Designing a minibinder against ferrous iron transport protein A

The target is ferrous iron transport protein A from Comamonadaceae.

Target sequence: MTLDQWPSHVPARVRELARPSSQDLRDLVLRLTEIGFVPGEVVHIMATGLLGREPLAVRLGHTTFALRQREAQLVDVEALDAGVAGPGREWP

Starting binder sequence: GGSANSPFIIAIKFPEDGTITATLEDDDGNKIKLSQPSKSFDKLEEEGSKVLEKKKEKAKSEKERKLYEEAEETFKVLLEILKNQ

The predicted pose of the binder on its target:
Amino acid sequence: MTLDQWPSHVPARVRELARPSSQDLRDLVLRLTEIGFVPGEVVHIMATGLLGREPLAVRLGHTTFALRQREAQLVDVEALDAGVAGPGREWP
Amino acid sequence: GGSANSPFIIAIKFPEDGTITATLEDDDGNKIKLSQPSKSFDKLEEEGSKVLEKKKEKAKSEKERKLYEEAEETFKVLLEILKNQ
């Protein structure tokens, strides 16, 4: 499920980023990775704009980002209790 | 695609000292401070809006002006969301 469809106030874990189909999407995925949207990272949608519209206020660590749907749809997320093993991840 | 359509990211940081800062990052990774550190969302909004309005007034192209117009709208909405938390 992509971050833009995730319910507010439910913590999520980044599972993976979309595979880019264009140079513009590649650049955007790279930027999202550089600011911290990497597999295993915990994120929260604190709220959305009016009527569940943009921007999404996404908390990651000590920073809240204003993401548009175009950015958020590139971030695949899962429930924290899903226990999905990323590349060899083990957490207590 | 994505980089041709208003390529900016607004971030609000909450350092452990209890202050709040706001920045805008463009597609090239340049960071613009929207405010001085403050404990007040109202002060962040006032200062950040003034910065973005000045950038919009000084824009050299319609593309640059639209970027700051969208950034200002996004910034105000983000702050409204955070103030209501």

All structures and effects described here are computed by a predictive model rather than measured, and real binding may differ.

The first design makes the binder replacements G1→N and Q85→M, and predicted affinity stays about level with the starting baseline. Neither glycine nor asparagine at the N-terminus finds a steady partner. At the other end, methionine rests against target M46 just as glutamine does, with no evident gain from its greasier side chain.

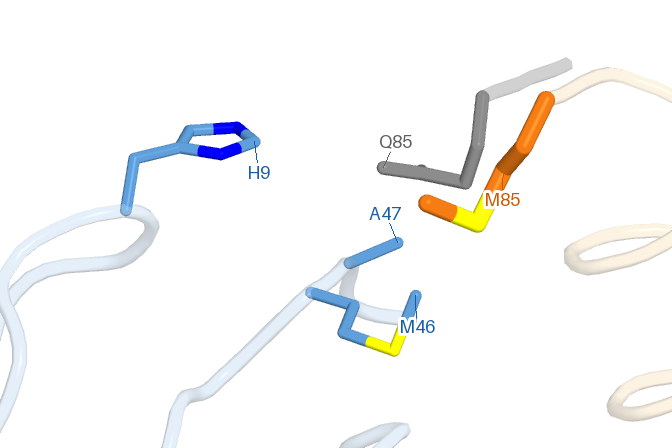
Q85→M beside target H9, M46 and A47, with the old side chain gray, the new one orange and target residues blue. In every panel, a dashed line is a polar contact in that particular model; some don't hold up in repeat predictions, and the text doesn't count them.

With I9→V, I12→Y and K13→R in the binder's first strand, predicted affinity is essentially unchanged. The pose shifts, however. In the baseline, I10, I12 and F14 form backbone hydrogen bonds with target A66, T64 and H62, pairing the two proteins like strands of one sheet. Now V9 bonds to A66 and R13 to H62, while Y12 leans on H62. Position 9 gives up target R31 and F65, and binder F8 moves against target R31 and I35. The strand seems to slip into a comparable arrangement.

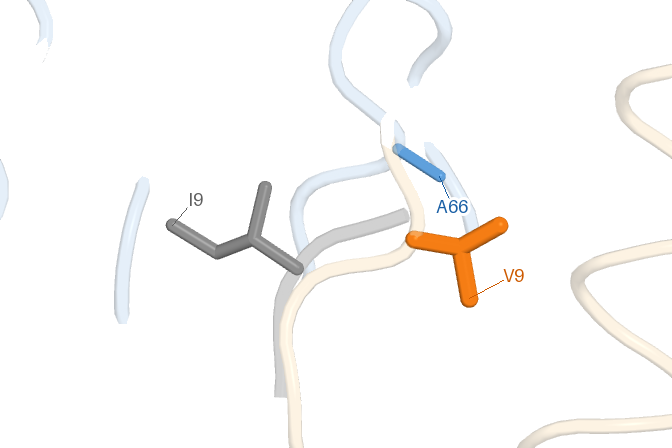
I9→V near target A66, with the old binder laid onto the new pose.

D27→S, in a binder loop, has no appreciable effect on predicted affinity. The aspartate forms a salt bridge with target R31, whereas serine only grazes it, and binder N5 gains a backbone hydrogen bond to target R70. The salt bridge appears dispensable, as exposed charge pairs often are.

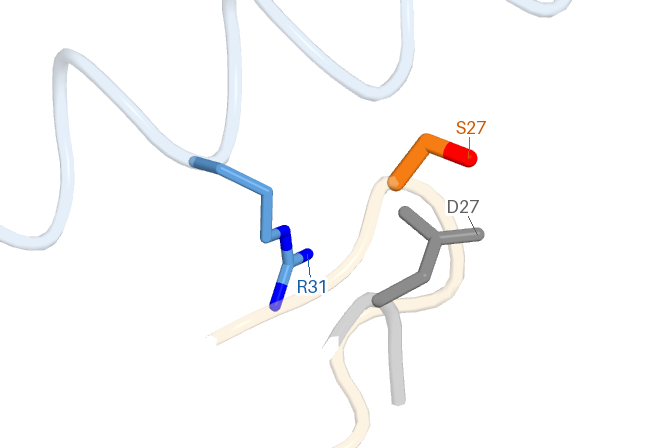
D27→S beside target R31.

Combining F14→Y, D27→F and L78→R decreases predicted affinity sharply. The model cannot place this binder reliably, so only the old contacts are informative: F14 bonds to target H62, D27 pairs with target R31, and L78, on the second helix, sits against target A57 and A66. A charge on that nonpolar patch is a plausible culprit, though the replacements are not separated here.

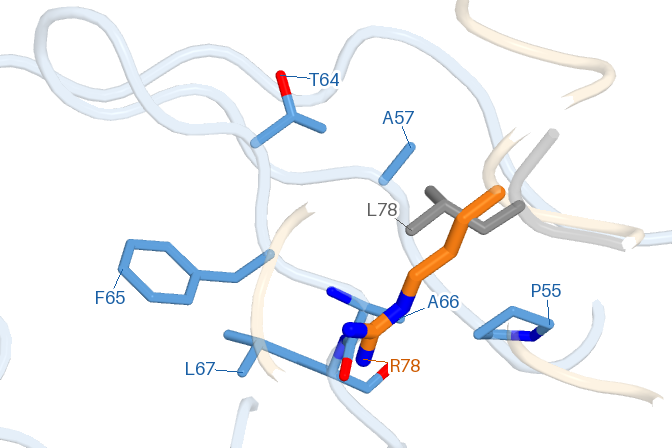
L78→R near target P55, A57 and T64 through L67, with the variant laid onto the earlier pose.

The next design carries I10→R, D27→N and I81→W, and predicted affinity decreases. Again the placement is uncertain. In the baseline, I10 pairs with target A66, D27 meets target R31, and I81 on the second helix fits against target A47, T48 and A57. Arginine may disturb the strand, or tryptophan may be too bulky for that surface.

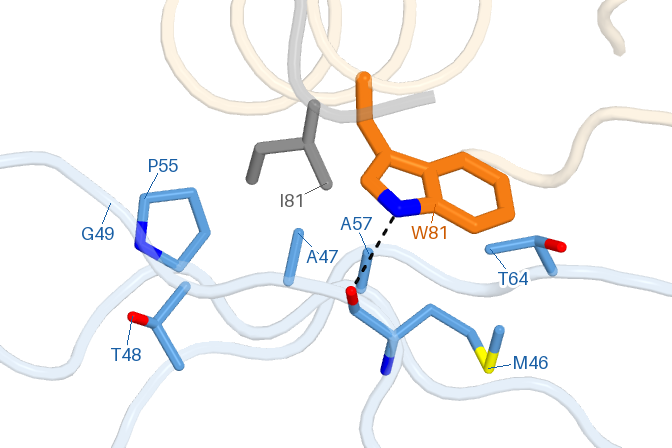
I81→W among target M46 through G49, P55, A57 and T64.

F14→Y alone leaves predicted affinity about where it is. Tyrosine keeps the backbone bond to target H62, which needs no particular side chain, and the salt bridge to target R31 passes from binder D27 to E25. The earlier sharp decrease therefore more likely involves D27→F or L78→R.

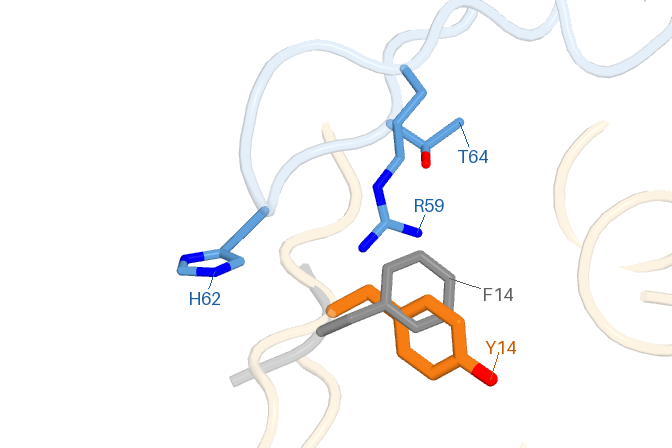
F14→Y near target R59, H62 and T64.

For N5→H with A11→Q, predicted affinity again holds steady. In the N-terminal loop, N5 only brushes target R68 and R70, while histidine makes a backbone hydrogen bond to R70. Glutamine lies against target F65 as alanine does, suggesting some spare room on the strand here. Binder E25 also gains a salt bridge to target R31.

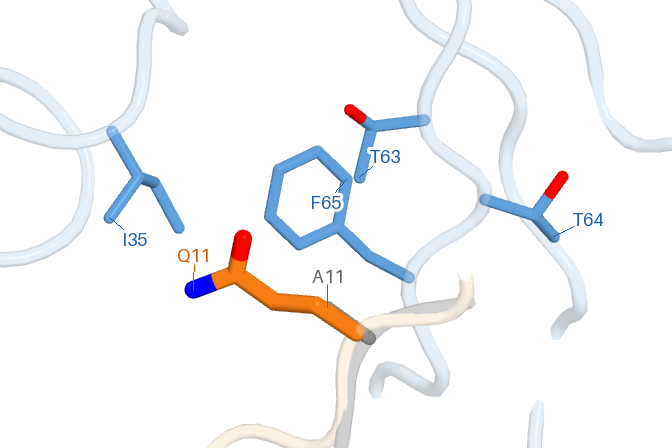
A11→Q near target I35, T63, T64 and F65.

F8→M together with L82→Y makes little difference to predicted affinity. Loop position 8 is marginal to the interface with either side chain. On the second helix, tyrosine exchanges leucine's contact with target M46 for packing and a hydrogen bond with target T64. Binder N5 and P7 reach target D24 and E71, respectively, and the salt bridge to target R31 disappears. The exchanges seem to balance.

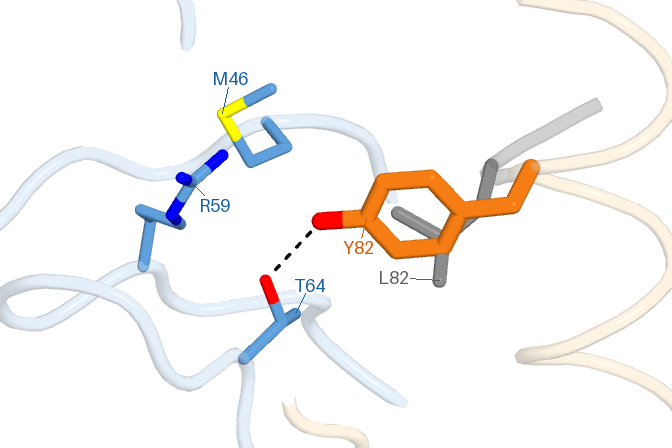
L82→Y near target M46, R59 and T64.

With I12→V and D27→G, predicted affinity increases, and this design becomes the baseline. Valine, also a branched residue suited to strands, retains the backbone bond to target T64. Glycine gives up the salt bridge and scarcely reaches target R31. These contacts do not explain the gain; glycine may ease the loop's turn, but neither replacement is tested alone.

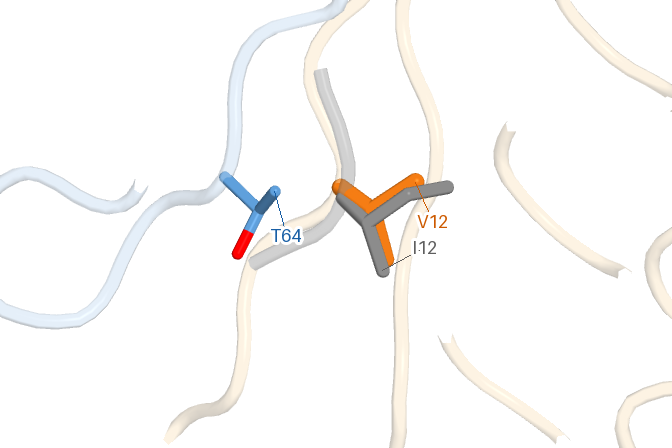
I12→V beside target T64.

Introducing I10→L and D26→F decreases predicted affinity. Leucine keeps the backbone bond to target A66 and adds packing there. On the second strand, however, D26 has a backbone hydrogen bond to target R31, and phenylalanine makes no lasting contact. Binder P7 and E25 also lose their backbone bonds to R31, although E25 gains a salt bridge, and F14 lets go of target H62. The hold around R31 appears to loosen, through either replacement.

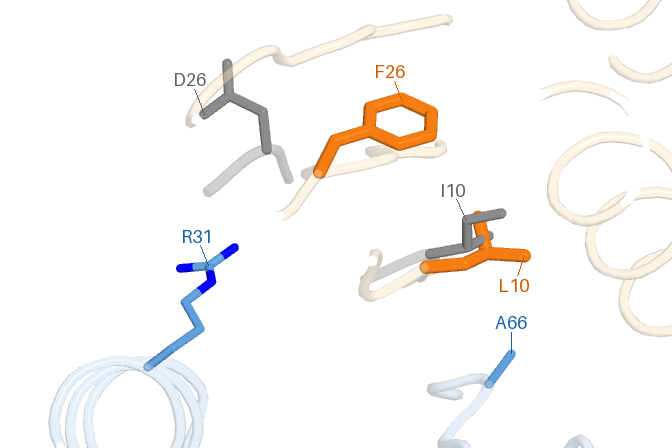
I10→L and D26→F with target R31 and A66.

Predicted affinity hardly responds to G2→N. Neither residue engages the target consistently from this spot near the binder's tip, so the added amide apparently has little to do.

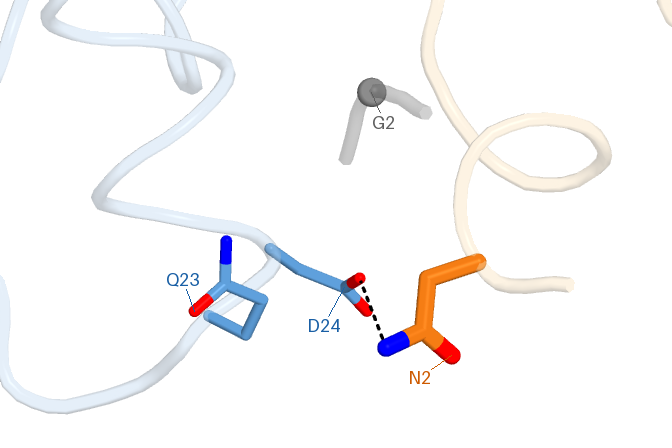
G2→N near target Q23 and D24, with the old binder laid onto the new pose.

S3→P, K13→R and D26→Y together bring a decrease in predicted affinity. Position 3 has no stable contact before or after. Arginine lies more fully against target T63 than lysine does, and binder I9 gains target F65 and L67. Yet Y26 only skims target R31, and the backbone bonds to it from positions 25 and 26 are gone. Both designs with an aromatic residue at 26 fare worse, which suggests, without isolating the cause, that a ring fits poorly there.

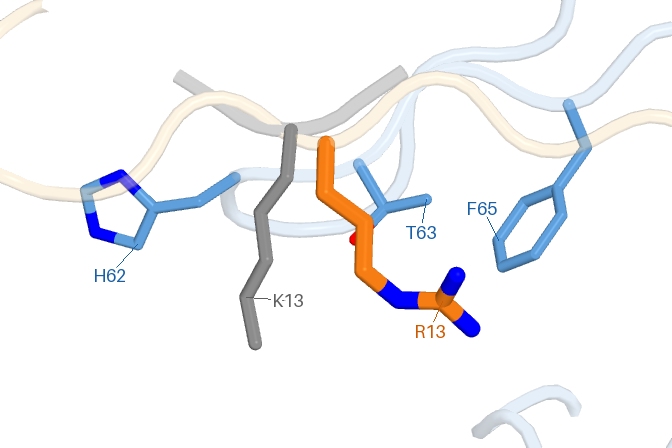
K13→R near target H62, T63 and F65.

A design with A4→L, D26→S and E45→L increases predicted affinity markedly and becomes the baseline. A4 has no steady partner, whereas leucine settles against target D24, L25 and R70 and makes a backbone hydrogen bond to target R68. Binder P7 also comes to rest on R68, while F14 loses its bond to target H62. Serine gives up position 26's bond to target R31, so that bond is evidently not essential. Position 45, on the first helix, has no steady target contact either way. Anchoring the N-terminal loop through leucine is the likeliest explanation, though the other replacements may contribute.

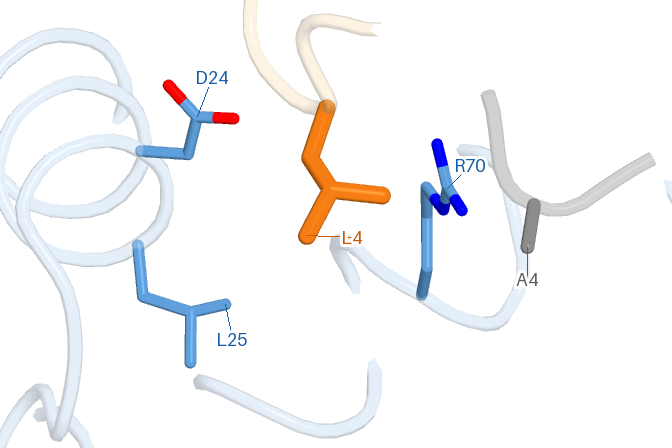
A4→L with target D24, L25 and R70, the old binder laid onto the new pose.

When N5→W accompanies L82→Y, predicted affinity decreases steeply. In this baseline, N5 touches target D27 and hydrogen-bonds to target R31 through both backbone and side chain. Tryptophan abandons these for target R68 and R70, and binder P7 loses R68. Tyrosine again bonds to target T64, but both it and binder Q85 lose target M46. Since L82→Y is tolerated in an earlier design, suspicion falls mainly on tryptophan, although the baseline has changed since then.

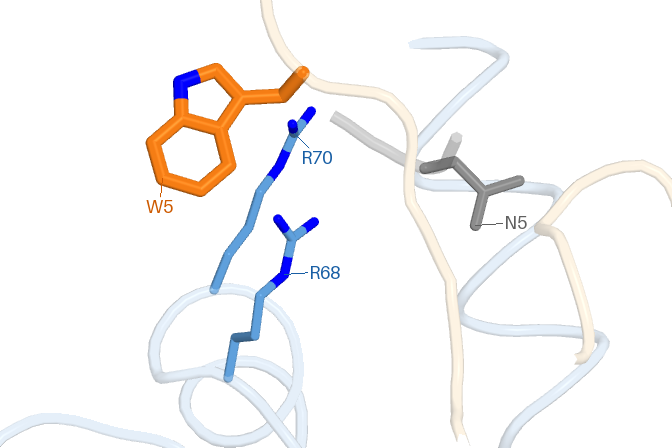
N5→W near target R68 and R70, with the old binder laid onto the new pose.

The pair I10→R and E25→I produces a large decrease in predicted affinity. The pose shifts, with arginine lying against target T63 and F65 instead of pairing with A66. On the second strand, isoleucine loses E25's backbone bond to target R31 and only brushes target I35. Binder P7, I9 and A11 lose contacts, while F8 moves onto target R31, L32 and I35. Both designs containing R10 do poorly, consistent with a charge unsettling the strand, but each has other replacements.

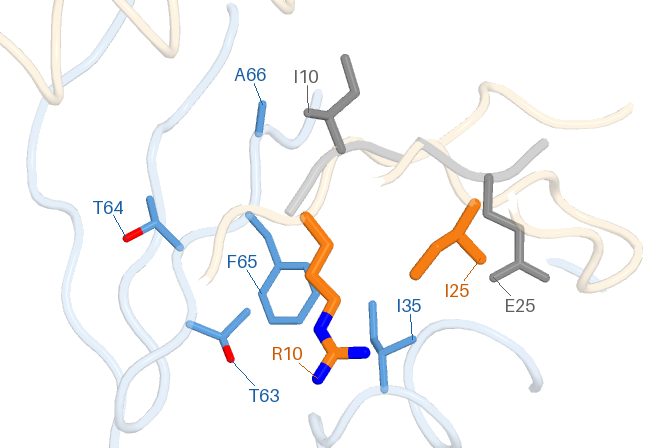
I10→R and E25→I near target I35 and T63 through A66.

T74→I, on the second helix, increases predicted affinity and is carried forward. Threonine contacts target P55; isoleucine keeps this contact and also reaches target R68. Exchanging a hydroxyl for a larger hydrocarbon branch probably suits the proline ring and the arginine's aliphatic stem. Here the gain belongs to a single replacement.

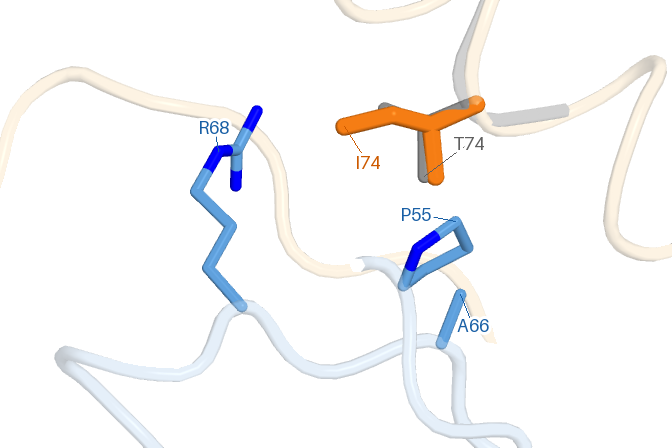
T74→I near target P55, A66 and R68.

That design is the best overall, carrying A4→L, I12→V, D26→S, D27→G, E45→L and T74→I. Its interface is modelled with confidence, and its predicted affinity is far above the start.

Final binder sequence: GGSLNSPFIIAVKFPEDGTITATLESGDGNKIKLSQPSKSFDKLLEEGSKVLEKKKEKAKSEKERKLYEEAEEIFKVLLEILKNQ

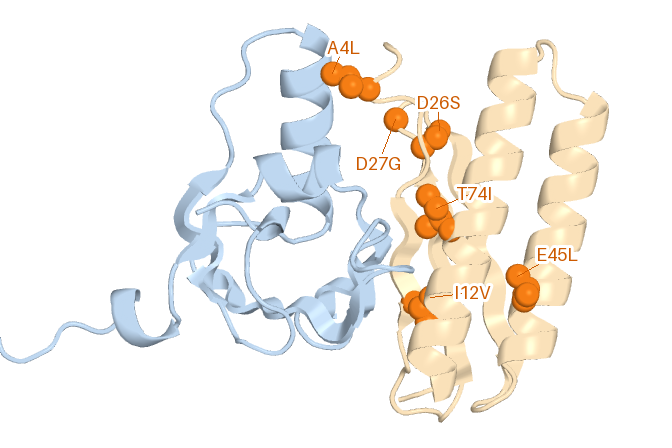
The final complex, with the target pale blue, the binder pale orange and side chains that differ from the start as orange spheres.

The predictions favor a binder whose first strand pairs with the target's, with branched nonpolar residues at 10 and 12 bonding through their backbones to target A66 and T64. Alongside, binder I9 covers target R31, I35 and E71, A11 meets target F65, and K13 meets target T63. The second helix is best given aliphatic side chains: I74 and V77 at target P55, L78 and I81 around target A57, and L82 at target M46 and T64. In the N-terminal loop, the favored arrangement has leucine at 4 against target D24, L25 and R70, and a compact asparagine at 5.

Target R31 seems to want backbone hydrogen bonds, from binder N5, P7 and E25, more than a salt bridge, and small residues serve well at binder 26 and 27. Designs with arginine at 10 or 78, tryptophan at 5 or 81, isoleucine at 25, or aromatic rings at 26 or 27 all lose predicted affinity, so these are sensible to avoid, bearing in mind that each is seen only with other replacements.